# Reading an antibody interface on DNA polymerase III

A methionine stands at the very start of this target's chain, opening a strand in a site that mixes greasy side chains with acidic ones. The target sequence comes from the DNA polymerase III alpha subunit of Arachidicoccus rhizosphaerae, and the binder is an antibody Fv. All structures and binding outcomes here are computed, not measured.

Target: MTCLGYLVCIKHTATKKDQRRLHFGNFLDPEGAWLDTVHFPDSAANFPFRGRGFYAFTGIVMEDFGVLTVSVTFMEKVGIKTG

Starting binder: VH: QVQLQESGAELVRPGASVKLSCKASGYTFLYYFMNWVKQRPGQGLEWIGNIIPGFEYINYNQKFKDKATLTVDKSSNTAYIQLSSPTSEDSAVYYCTRAYGNKDYWGQGTTLTVSA VL: DIQLTQSPALMSASPGEKVTMTCSASSSGSNLYWYQQKPRSSPKPWIYLTSKLESGVPARFSGSGSGTSYSLTISSMEAEDAATYYCQQPYRPSPTFGGGTKLELK

HC and LC mark the binder's heavy and light chains, each numbered sequentially. Residues without either label belong to the target.

1. The first candidate puts arginine in place of HC Tyr31, which rests on Leu4 and Pro30, and tryptophan in place of HC Tyr32, which touches Pro30 and hydrogen-bonds to Glu31. These substitutions would probably compromise binding severely. The binder docks differently: the arginine pairs with Asp42 but approaches the like-charged Arg20, while the tryptophan finds Ile60 and Met62. The tyrosines may help set the original orientation.

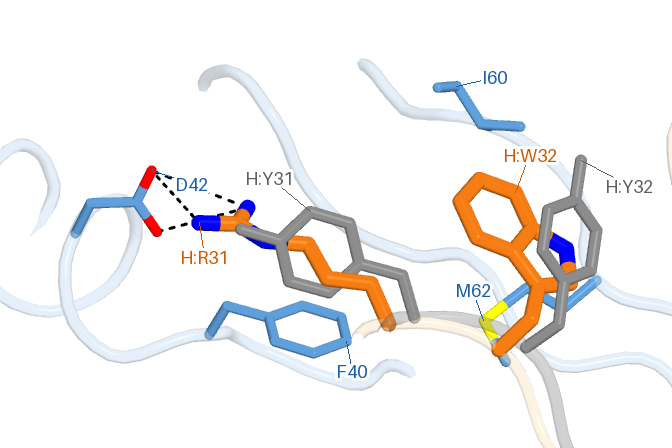
HC Arg31 and Trp32 (orange) with target Phe40, Asp42, Ile60 and Met62 (blue), and the old side chains (gray) laid onto the new pose. Only one of the repeated predictions is pictured each time, with dashes for its possible hydrogen bonds; the discussion ignores those that don't recur across predictions.

2. Next come arginine in place of HC Ile52, valine in place of HC Phe55, and glycine in place of LC Pro90. The isoleucine touches Leu4, the phenylalanine covers Leu4, Phe54 and Val78 through Ile80, and the proline grazes Met1, Thr2 and Thr58. This variant is predicted to bind far more weakly than the start. No reliable pose emerges, though charge beside greasy Leu4 is a plausible liability.

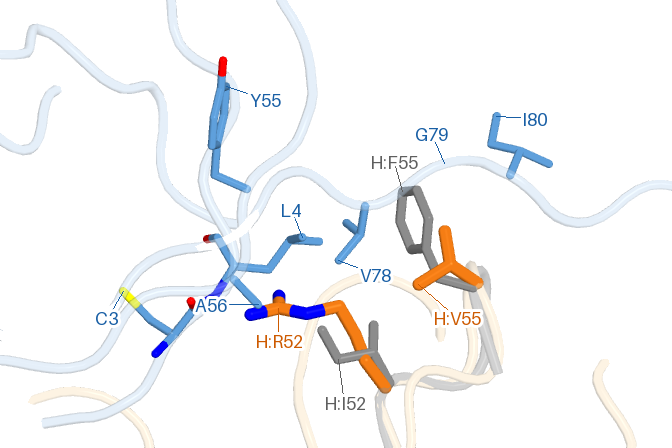
HC Arg52 and Val55 laid onto the earlier pose, near target Leu4, Val78 and Ile80.

3. This candidate has asparagine in place of HC Thr28, which makes no lasting contact, and aspartate in place of the lightly touching LC Pro90. Per the model, binding moves upward, and this becomes the best design so far. HC Asn28 stays unengaged, but LC Asp90 hydrogen-bonds to Met1's backbone, including through its own backbone. Proline lacks a backbone NH, so replacing it may help engage this strand.

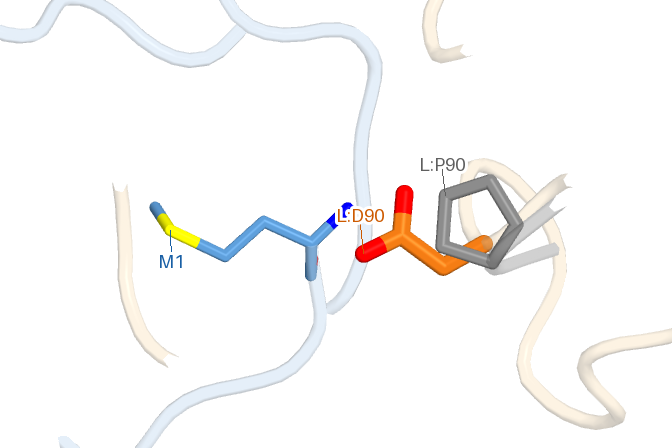
Aspartate in place of LC Pro90, with target Met1.

4. Tryptophan goes in place of HC Phe33, which lies against Thr2, Cys3 and Ala56, and glutamine in place of LC Asn31, which touches Ile60 and Val61 and bonds to the backbone of Gly59 and Val61. The computed outcome is strongly negative for binding. The model cannot place the binder with confidence; either larger side chain might crowd a close fit.

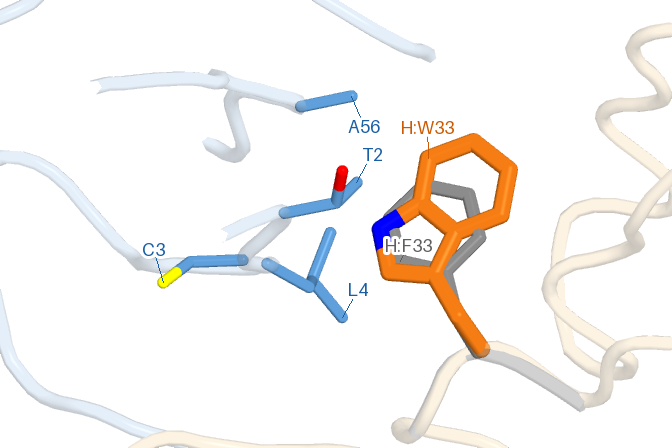
Tryptophan in place of HC Phe33, with target Thr2, Cys3, Leu4 and Ala56.

5. Here serine stands in place of HC Asn102, which brushes Glu63, and glutamate in place of LC Asp90, Met1's partner. With these substitutions, binding would probably stay about the same, so neither is kept. The serine makes no stable contact, while the glutamate still bonds to Met1's backbone, suggesting that either acid can serve.

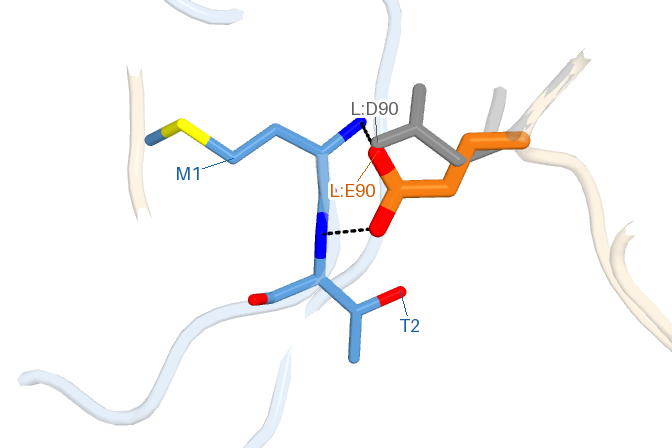
Glutamate in place of LC Asp90, with target Met1 and Thr2.

6. Glutamate in place of LC Asp90, which bonds to Met1, now accompanies isoleucine in place of HC Phe55, the ring spanning Leu4 to Ile80. The variant is a weaker predicted binder than the best design so far. The isoleucine reaches only Val78 and Ile80, and the glutamate loses its hold on Met1. Both losses could contribute.

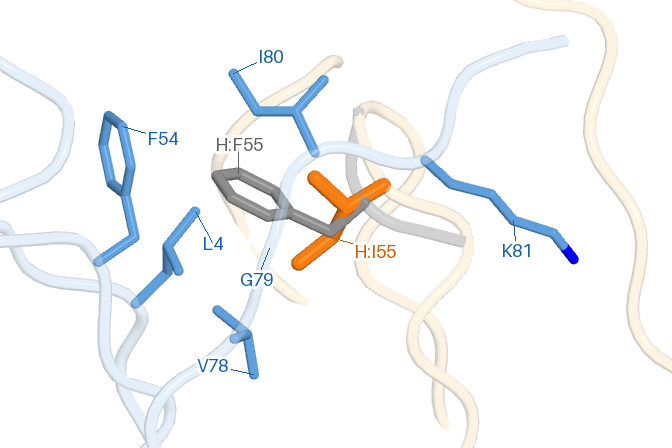
Isoleucine in place of HC Phe55, with target Leu4, Phe54, Val78 and Ile80.

7. This candidate tries leucine in place of HC Phe55, on the same hydrophobic patch, and tyrosine in place of LC Asn31, the backbone partner of Gly59 and Val61. Modelled binding moves sharply downward. Without a trustworthy pose, contacts offer no explanation, although both candidates that enlarge LC Asn31 have fared badly.

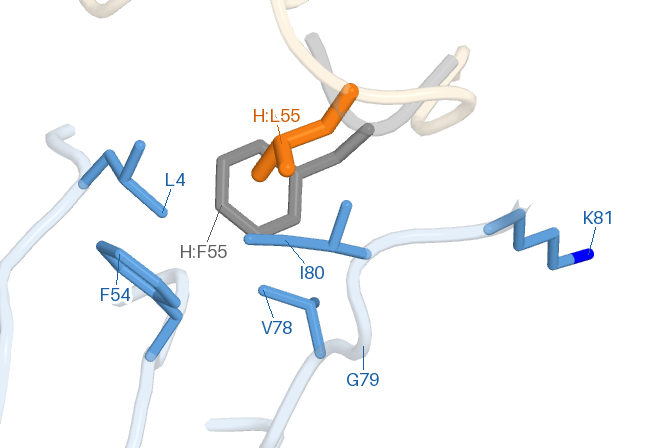
Leucine in place of HC Phe55, with target Leu4, Phe54, Val78 and Ile80.

8. Asparagine goes in place of HC Tyr32, valine in place of LC Leu49, and phenylalanine in place of LC Tyr91. The old residues contact, respectively, Pro30 and Glu31, Val61, and Ile60 and Thr73. The computed result is negative for binding. The valine keeps Val61, but the asparagine loses Glu31 and the phenylalanine disengages. New salt bridges from HC Arg98 and Lys103 to Glu31 apparently do not compensate.

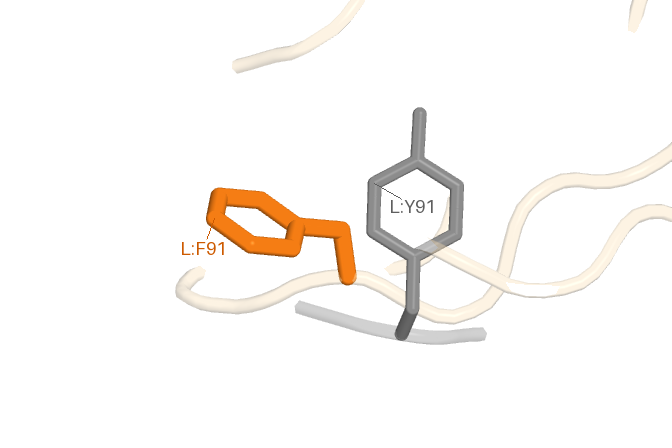
LC Phe91 with the old binder laid onto the new pose, and no target residue near enough to draw.

9. This candidate has isoleucine in place of HC Phe55 on the Leu4 patch, glutamine in place of the noncontacting LC Glu54, and leucine in place of LC Pro93, which touches Thr58 and Phe74. Together they would probably improve binding, and all three carry forward. The isoleucine holds only Val78 and the glutamine stays unengaged. LC Leu93, however, nestles against Thr2, Ala56, Phe57 and Phe74 and makes a backbone hydrogen bond to Thr58. That broader fit plausibly outweighs the shrunken HC contact.

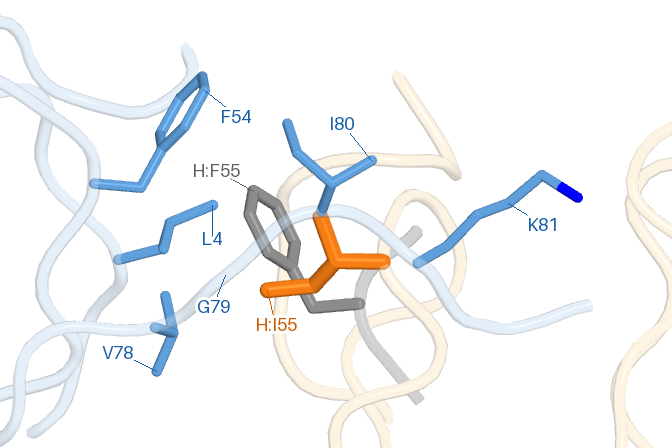
Isoleucine in place of HC Phe55, with target Leu4, Phe54, Val78 and Ile80.

10. Serine goes in place of HC Tyr57, which covers Ala56 and Val78 and hydrogen-bonds to Glu76, and aspartate in place of the well-packed LC Leu93. The variant is expected to bind far more weakly than the best design so far. Its pose is unresolved, but both substitutions remove hydrophobic surface around Ala56, a likely cost.

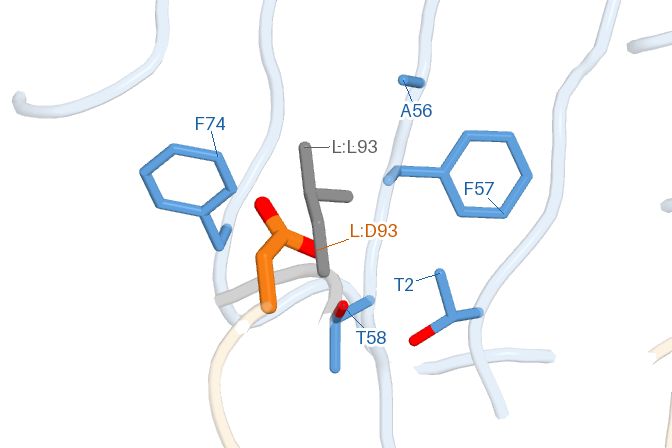
LC Asp93 laid onto the earlier pose, with target Thr2, Ala56, Phe57, Thr58 and Phe74.

11. Next are leucine in place of HC Tyr32, arginine in place of LC Lys52, and proline in place of LC Asp90. The old residues bond, respectively, to Glu31, Glu63, and the backbone of Met1 and Thr2. Per the model, binding falls steeply. The leucine keeps only Pro30, and the arginine and proline merely skim the target. Three polar anchors disappear together, so their separate costs are unknown.

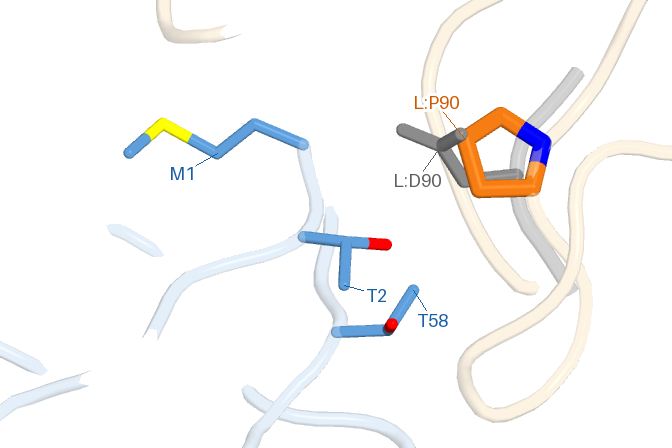
Proline in place of LC Asp90, with target Met1, Thr2 and Thr58.

12. Aspartate stands in place of HC Ile55, which touches Val78, and leucine in place of LC Ser30, which grazes Ile60. The computed effect on binding is heavily negative. The leucine finds no steady partner. The aspartate keeps Val78 and bonds to Gly79's backbone, but holding a charge against this greasy patch may cost more than the bond returns.

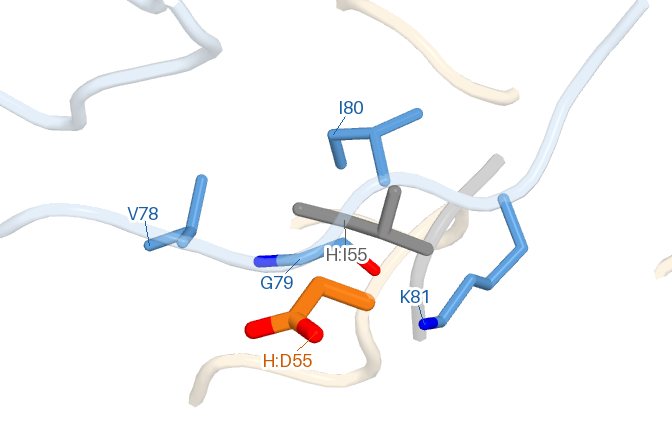
Aspartate in place of HC Ile55, with target Val78, Gly79, Ile80 and Lys81.

13. This candidate puts phenylalanine in place of HC Ile55, which touches only Val78, and valine in place of HC Gly101, which just brushes Met1. Binding would probably improve, making this the best design so far. The ring regains Leu4 and Phe54, and the valine reaches Leu68. Both add hydrophobic contact, and either could account for the gain.

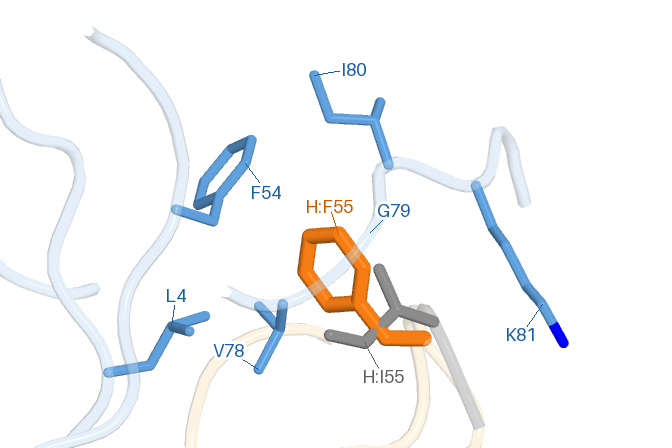
Phenylalanine in place of HC Ile55, with target Leu4, Phe54, Val78 and Ile80.

14. Leucine goes in place of HC Tyr31, now against Leu4, Pro30 and Phe54, and arginine in place of HC Gly54, which has no regular partner. The variant is predicted to bind about as well as the best design so far and is not kept. The leucine retains Leu4 and Pro30 while the arginine picks up Phe54, perhaps preserving the overall coverage.

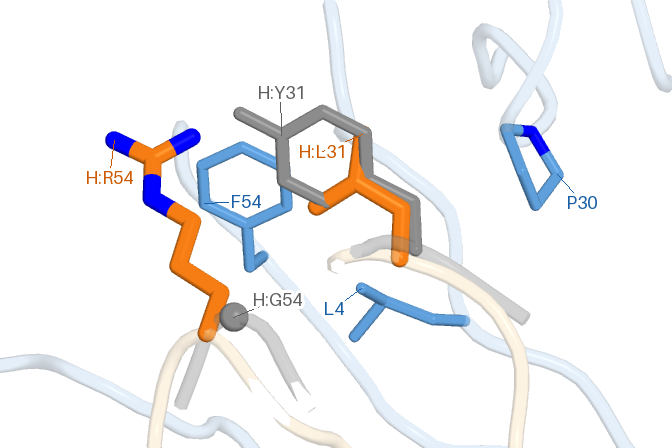
HC Leu31 and Arg54, with target Leu4, Pro30 and Phe54.

15. Here glycine stands in place of HC Tyr31, arginine in place of HC Tyr32, and leucine in place of LC Arg92. The tyrosines cover Leu4, Pro30, Glu31 and Phe54, and the old arginine touches Phe74. Modelled binding drops a long way. HC Arg32 forms salt bridges with Asp29 and Glu31, but the glycine and leucine hardly make contact, and HC Tyr100 loses its bond to Asp29. Charge pairing seemingly cannot cover these losses.

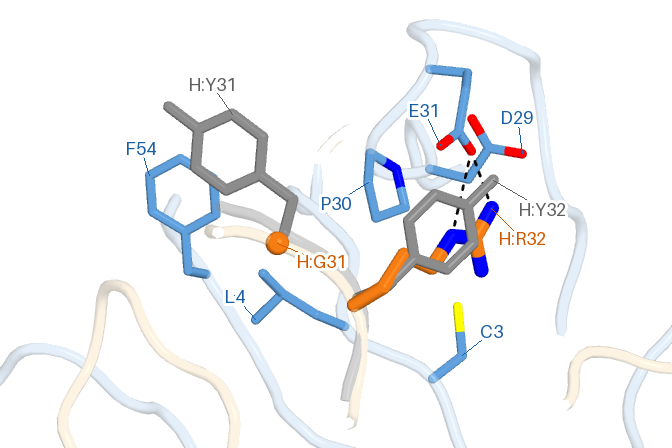
HC Gly31 and Arg32, with target Leu4, Asp29, Pro30, Glu31 and Phe54.

16. Aspartate goes in place of HC Tyr31 and leucine in place of HC Ile52, both of which touch Leu4, with serine in place of LC Asp90, now bonded to Thr2. The computed outcome is strongly negative for binding. No dependable pose explains it, though an acid may sit poorly against Leu4 and Pro30.

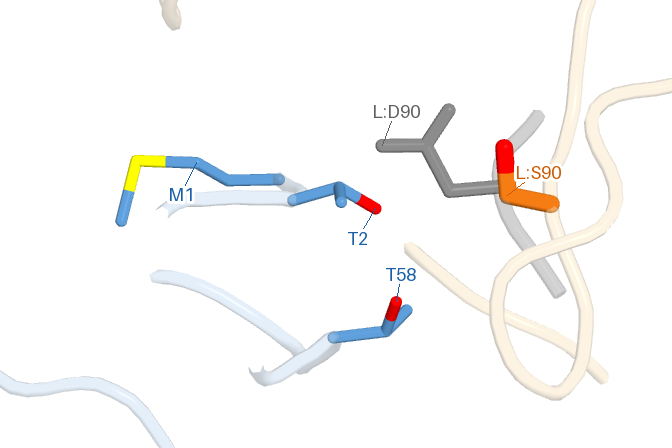
LC Ser90 laid onto the earlier pose, with target Met1, Thr2 and Thr58.

The overall best is candidate 13, with a confidently modelled interface and far better predicted binding than the start. It carries HC Asn28 and Val101 and LC Gln54, Asp90 and Leu93, with HC Phe55 restored.

Final binder: VH: QVQLQESGAELVRPGASVKLSCKASGYNFLYYFMNWVKQRPGQGLEWIGNIIPGFEYINYNQKFKDKATLTVDKSSNTAYIQLSSPTSEDSAVYYCTRAYVNKDYWGQGTTLTVSA VL: DIQLTQSPALMSASPGEKVTMTCSASSSGSNLYWYQQKPRSSPKPWIYLTSKLQSGVPARFSGSGSGTSYSLTISSMEAEDAATYYCQQDYRLSPTFGGGTKLELK

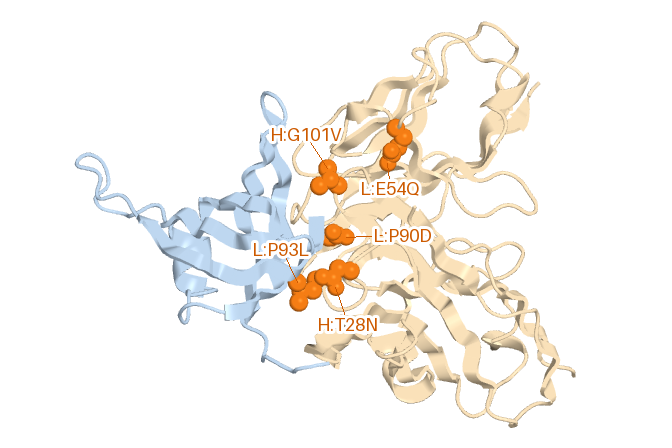
The final complex, with the target pale blue, the binder pale orange, and side chains that differ from the start as orange spheres.

The predictions favor broad hydrophobic coverage, though substitutions came in groups and individual credit remains uncertain. Leu4, Pro30, Phe54 and Val78 are best served by HC Ile52, a ring at HC position 55, and tyrosine or possibly leucine at HC position 31. The surface around Ala56 and Phe74 suits HC Phe33, HC Tyr57 and LC Leu93, while HC Val101 adds Leu68.

The predictions also favor well-placed polar partners: HC Tyr32, Tyr57 and Tyr100 for Glu31, Glu76 and Asp29, LC Lys52 for Glu63, LC Asn31 for Val61's backbone, and an acid at LC position 90 for Met1 and Thr2. They argue against putting charge on the greasy patches, enlarging HC Phe33 or LC Asn31, and trading tyrosine contacts for salt bridges.